Design review of a minibinder against a putative Faecalicoccus transcriptional regulator

The target is a putative transcriptional regulator from Faecalicoccus, possibly a single domain of it: MIPTQQLLELLKGSASLPEILQQIPDLDFPGYLQSLMELHDLKKNEIIAKTNIQRNYAYQIFDGSKHPGRDKVLQIAIAMRLDLHQTNNLLALSNNGSLYAKVKEDAILIYAIHHHYDLMKTNELLDAHGLKILD

The starting design is a 79-residue minibinder: SNMSKAEKAAEEAFKENLVIYLQYSGVIKEKAKKLGLEKETKRKLGIAAVLLADMEYEKMEKLAQEILREAEEIERRNQ

In silico complex, binder last:
Amino acid sequence: MIPTQQLLELLKGSASLPEILQQIPDLDFPGYLQSLMELHDLKKNEIIAKTNIQRNYAYQIFDGSKHPGRDKVLQIAIAMRLDLHQTNNLLALSNNGSLYAKVKEDAILIYAIHHHYDLMKTNELLDAHGLKILD
Amino acid sequence: SNMSKAEKAAEEAFKENLVIYLQYSGVIKEKAKKLGLEKETKRKLGIAAVLLADMEYEKMEKLAQEILREAEEIERRNQ
């Protein structure tokens, strides 16, 4: 049975779209980042400079040798100016929960993402609402 | 939470276009292996997979068609 056939059988079941996304053969977290950079002419070093992630660790996230938590993924998404859908794809591919507008923290992040806030402004907004910043 | 009709339609559209993508990528990868184009093809298919994930279905399918056409042209020239 080829992997394509197994994925098609998964689609007939109750698997969630994030679970299905993780099974697409040519799509994984570092691959998705690389393809987005190519599609939008983004430079890795410039993205990393806009995050609060330790430089060496950030490069390891991009090459796939480190698996980032949600806050690190969100910093990268904001630095890349991704939209909400792309941000949720990146979260899913790193096995993190999607942003959900009915959760206060997530609603603020969705607002920041929609308005293309940088990390500093996003963290100011989080702090203004008594929430932990992205660190 | 309960899915709306719009959400169900979007899910079905994604599943349908995933099938389309897998059909193209399967044929493309087989040809690329025979032609020694695996690295270049993987990069292009990665972009198509991103378009699928971003629900850019028309762009995804057009790119997949282009990749296949290019592989078929090289294959014909090698015969």

All structures and outcomes here are computed predictions, with no binding measurements behind them.

Step 1 makes M55Q in the starting design, the first reference. The binder's loop residue M55 rests against target H85. The variant is predicted to perform on par with the reference, which stays. Glutamine keeps the contact, so it apparently does not require methionine.

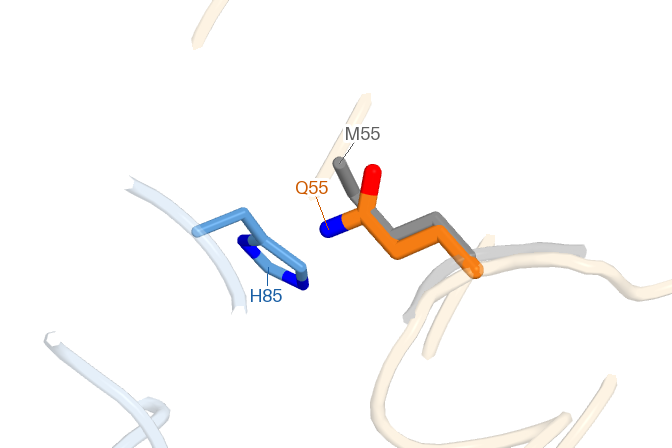
M55Q beside target H85, with the old side chain gray, the new one orange and the target blue. Each close-up shows one of several predicted models, with close polar atoms joined by dashes; the text counts only contacts that most of the models share.

Step 2 pairs E11K and S25N in the binder's first helix, where E11 touches target L17 and S25 has no steady partner. On this prediction, the pair would make binding stronger, and it becomes the reference. K11 hydrogen-bonds to the backbone of target A15, while N25 meets target P25 and hydrogen-bonds to target D26. Either new link could explain the gain.

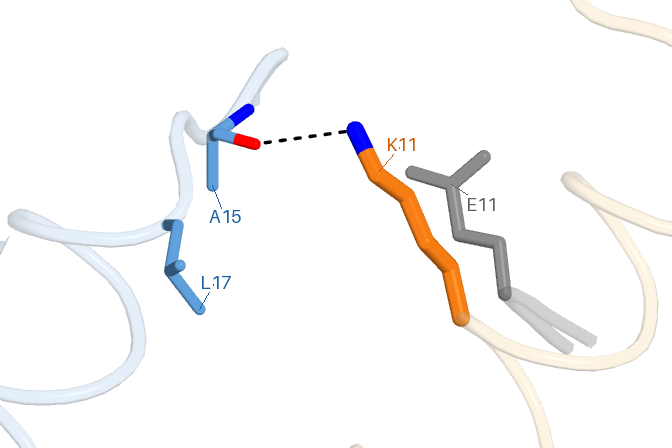
E11K with target A15 and L17.

Step 3 tries F14M in the first helix, replacing a ring that lies against target I20 and I24. The variant is expected to fall far short of the reference, and no reliable binding pose emerges. Flexible methionine may cover this hydrophobic patch less well than a rigid ring. F14 stays.

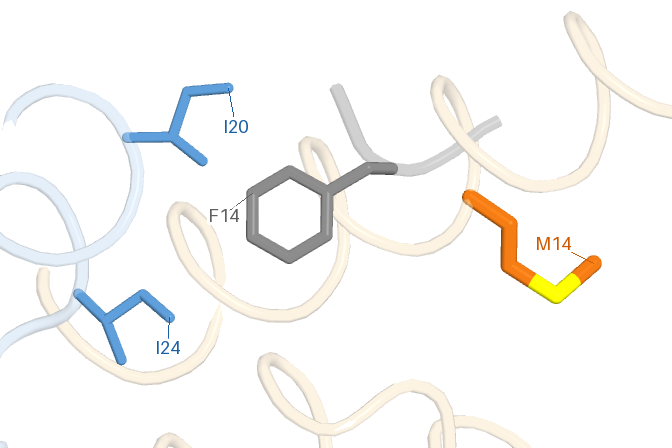
F14M, overlaid on the reference pose, with target I20 and I24.

Step 4 combines K29R and M55R. Binder K29 forms a salt bridge with target D26, and M55 touches target H85. The predicted consequence is strengthened binding, and both mutations carry forward. R29 keeps the bridge, and R55 adds a hydrogen bond to H85. Arginine's extra hydrogen-bond donors may help at either site.

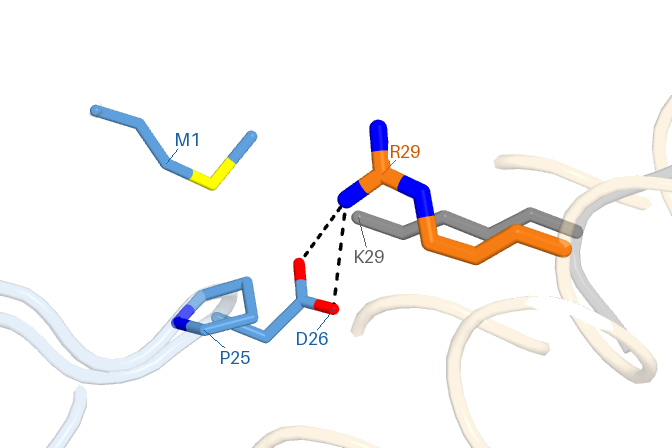
K29R with target M1, P25 and D26.

Step 5 introduces A53E in the second helix, where the alanine's backbone hydrogen-bonds to target H85 and N89. Judged against the reference, the modelled effect on binding is a large reduction, and the mutation is dropped. The binder cannot be placed with confidence, perhaps because a charge is costly to bury near target L21, I24 and L27.

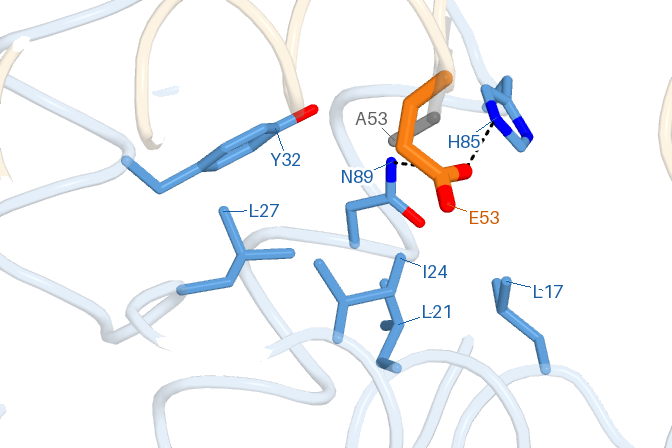
A53E with target L21, I24, L27, Y32, H85 and N89.

Step 6 joins N25Y and I47N. Binder N25 contacts target P25 and D26, while I47, in the second helix, leans on target E38 and L39. The variant is predicted to perform worse than the reference and is set aside. Y25 keeps P25 but lacks the D26 hydrogen bond, and N47 only grazes target S35. Lost hydrophobic packing is a plausible cause, though neither mutation is tested alone.

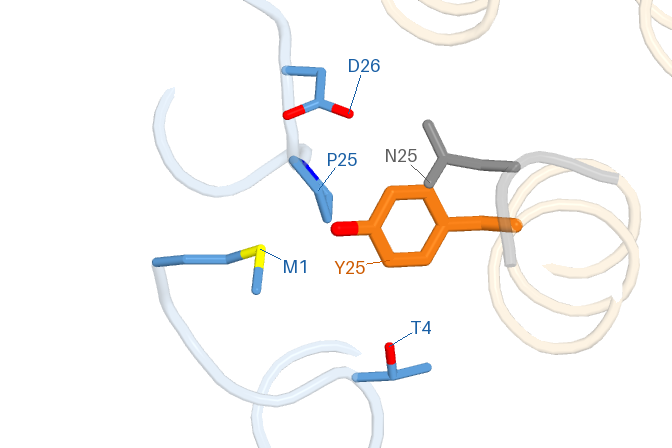
N25Y with target M1, T4, P25 and D26.

Step 7 makes L18E and R55E. Binder L18, in the first helix, sits among target L7, L11 and I24, and R55 hydrogen-bonds to target H85. On this prediction, the pair would make binding much weaker, so the reference holds. No dependable pose results. A carboxylate among hydrophobic side chains is the likelier problem, but R55E may contribute.

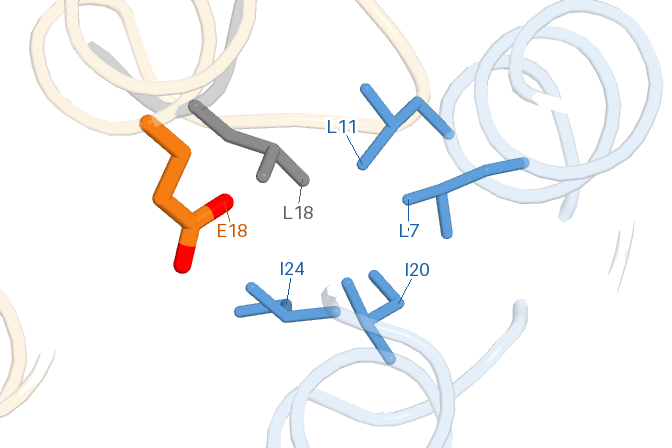
L18E, overlaid on the reference pose, with target L7, L11, I20 and I24.

Step 8 tries A53G, at the alanine whose backbone bonds to target H85 and N89. The variant is expected to bind far less well than the reference and is discarded. G53 retains only the N89 bond, and binder Y21 and N25 lose target P25. Glycine probably loosens the helix as well as removing nonpolar surface.

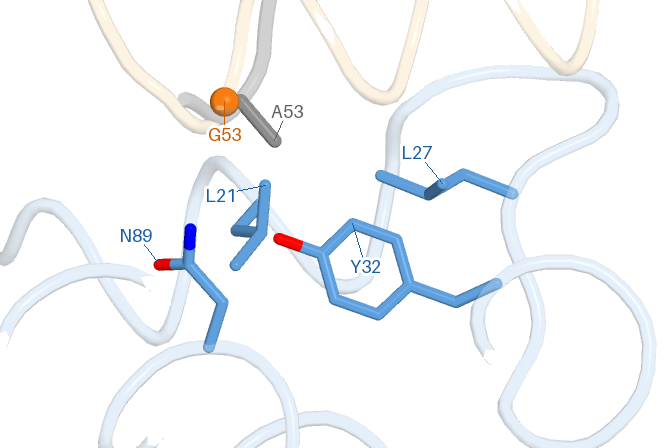
A53G with target L21, L27, Y32 and N89.

Step 9 makes D54T at the end of the second helix, where aspartate hydrogen-bonds to target Y32, Q86 and N89. The computed consequence is greatly weakened binding, so D54 stays. Threonine touches Q86 but makes none of those bonds, suggesting that its hydroxyl cannot stand in for the carboxylate.

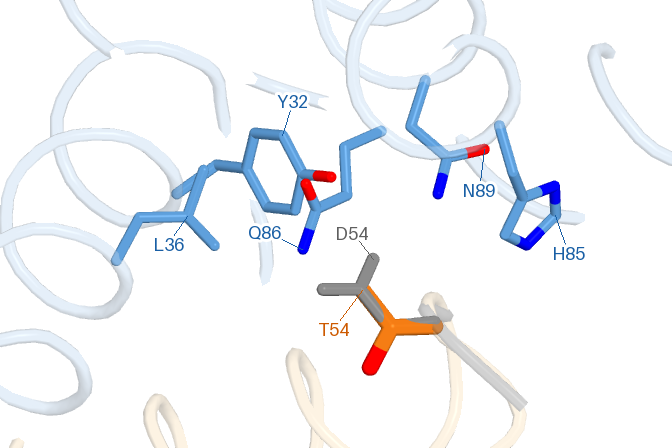
D54T with target Y32, L36, H85, Q86 and N89.

Step 10 tests N25H, at the asparagine that touches target P25 and hydrogen-bonds to target D26. The predicted effect on binding is neutral, leaving the reference unchanged. Histidine keeps the P25 contact without the hydrogen bond, which therefore seems dispensable.

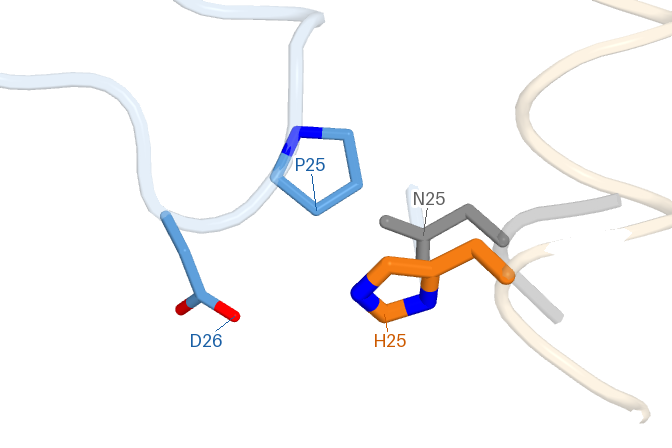
N25H with target P25 and D26.

Step 11 combines N25W and A53Y. Binder N25 meets target P25 and D26, and the A53 backbone bonds to target H85 and N89. The variant is modelled to perform far worse than the reference and is dropped. It has no convincing pose. Either bulky ring might crowd the interface, and their effects cannot be separated.

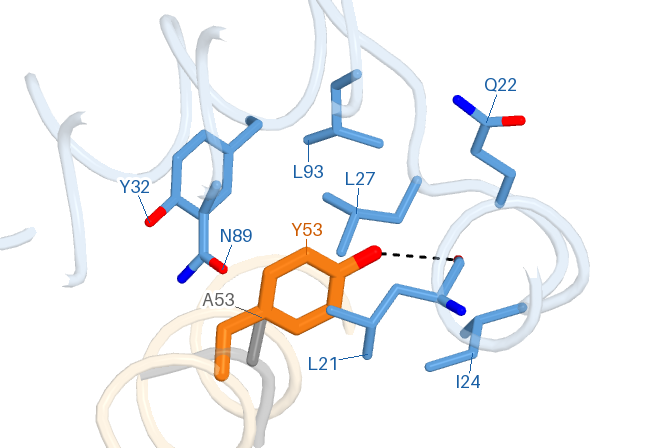
A53Y with target L21, I24, L27, Y32 and N89.

Step 12 introduces G46K in the second helix, where glycine just brushes target D26 and S35. On this prediction, the mutation would make binding much weaker, so G46 stays. Lysine reaches D26, but binder Y21 loses target I24 and P25, and N25 also loses P25. The long side chain may obstruct a close approach.

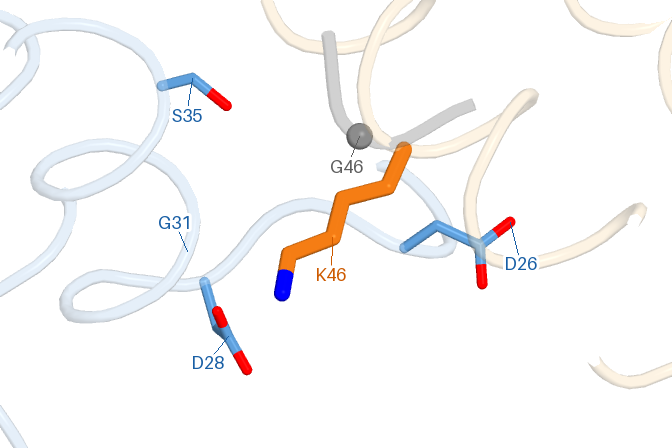
G46K with target D26, D28, G31 and S35.

Step 13 tries K42N, at a second-helix lysine that forms a salt bridge with target D26. The variant is expected to fall short of the reference and is not kept. Shorter, neutral asparagine finds no lasting partner, so the missing charge pair is the likely cause.

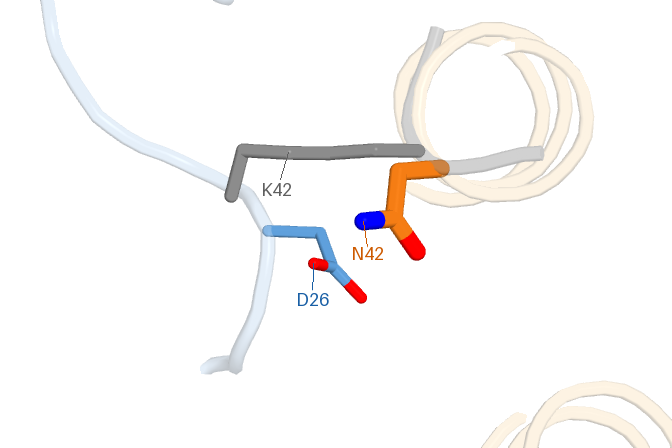
K42N with target D26.

Step 14 makes A53L, again where the binder's backbone bonds to target H85 and N89. The predicted consequence is strengthened binding, and this variant becomes the reference. The pose shifts as L53 nestles against target L21, I24 and Y32 in place of those bonds. Leucine seems to fill a hydrophobic pocket that alanine underfills, glycine leaves empty, glutamate suits poorly and tyrosine may overfill.

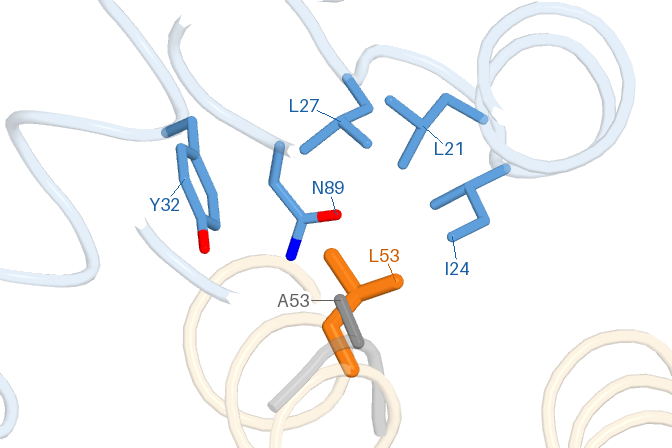
A53L with target L21, I24, L27, Y32 and N89.

Step 15 pairs I47Q and V50S in the second helix. Binder I47 touches target E38, and V50 sits among target Y32, S35, L36 and L39. The modelled effect on binding is a large reduction, and the reference stands. In a shifted pose, Q47 hydrogen-bonds to E38, while S50 hydrogen-bonds to S35 and still touches Y32. These bonds probably cannot repay the lost packing against the target leucines and the broken salt bridge between binder R43 and target E38.

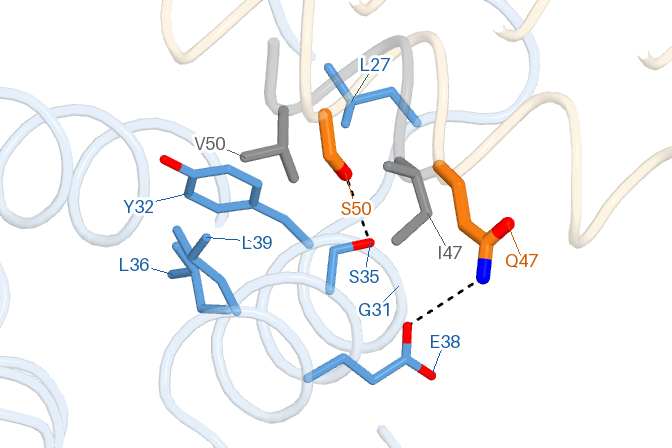
V50S and I47Q with target Y32, S35, L36, E38 and L39.

Step 16 combines Q23E and R55M. Binder Q23, in the first helix, touches target M1, and R55 now only skims target H85. The variant is predicted to perform on par with the reference and is not adopted. Neither new residue keeps a steady contact, suggesting that both positions are peripheral in this pose.

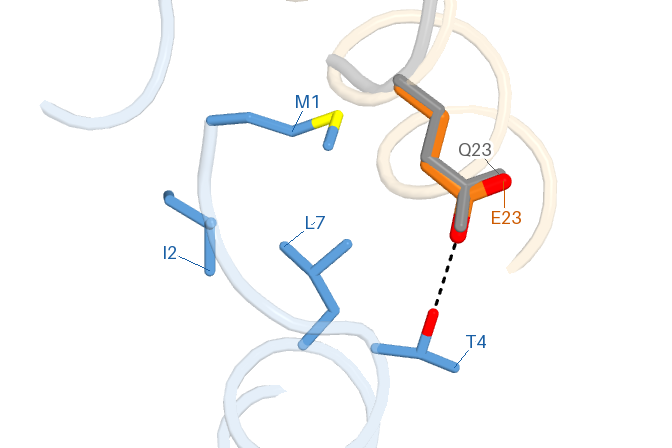
Q23E with target M1, I2, T4 and L7.

The best design comes from step 14 and carries E11K, S25N, K29R, A53L and M55R. It is predicted to bind far better than the start, with a confidently modelled interface.

Its sequence is: SNMSKAEKAAKEAFKENLVIYLQYNGVIREKAKKLGLEKETKRKLGIAAVLLLDREYEKMEKLAQEILREAEEIERRNQ

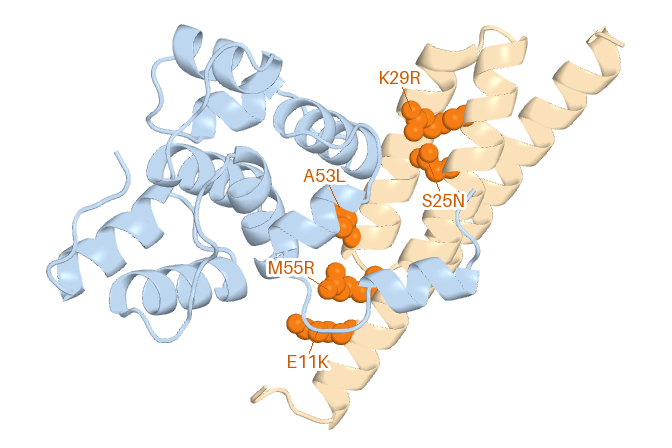
The final complex, with the target pale blue, the binder pale orange and the mutated side chains as orange spheres.

The predictions favor a binder that covers the target's hydrophobic surface with both helices. On the first, that means an aromatic F14 against target I20, with aliphatic L18 and L22 against target L11, L7 and P25. On the second, it means nonpolar V50 among target Y32, L36 and L39, I47 alongside, and leucine at 53 against target L21, I24 and Y32.

Around this core, they favor aspartate at binder position 54 for hydrogen bonding to target Q86, positive side chains at 29 and 42 near target D26, and glycine at 46. Binder positions 23, 25 and 55 tolerate some variation. The changes to avoid are methionine at 14, asparagine at 42, lysine at 46, glutamate or glycine at 53, and threonine at 54. Paired mutations argue, less certainly, against a negative charge at 18, polar side chains at 47 and 50, and a bulky ring at 53.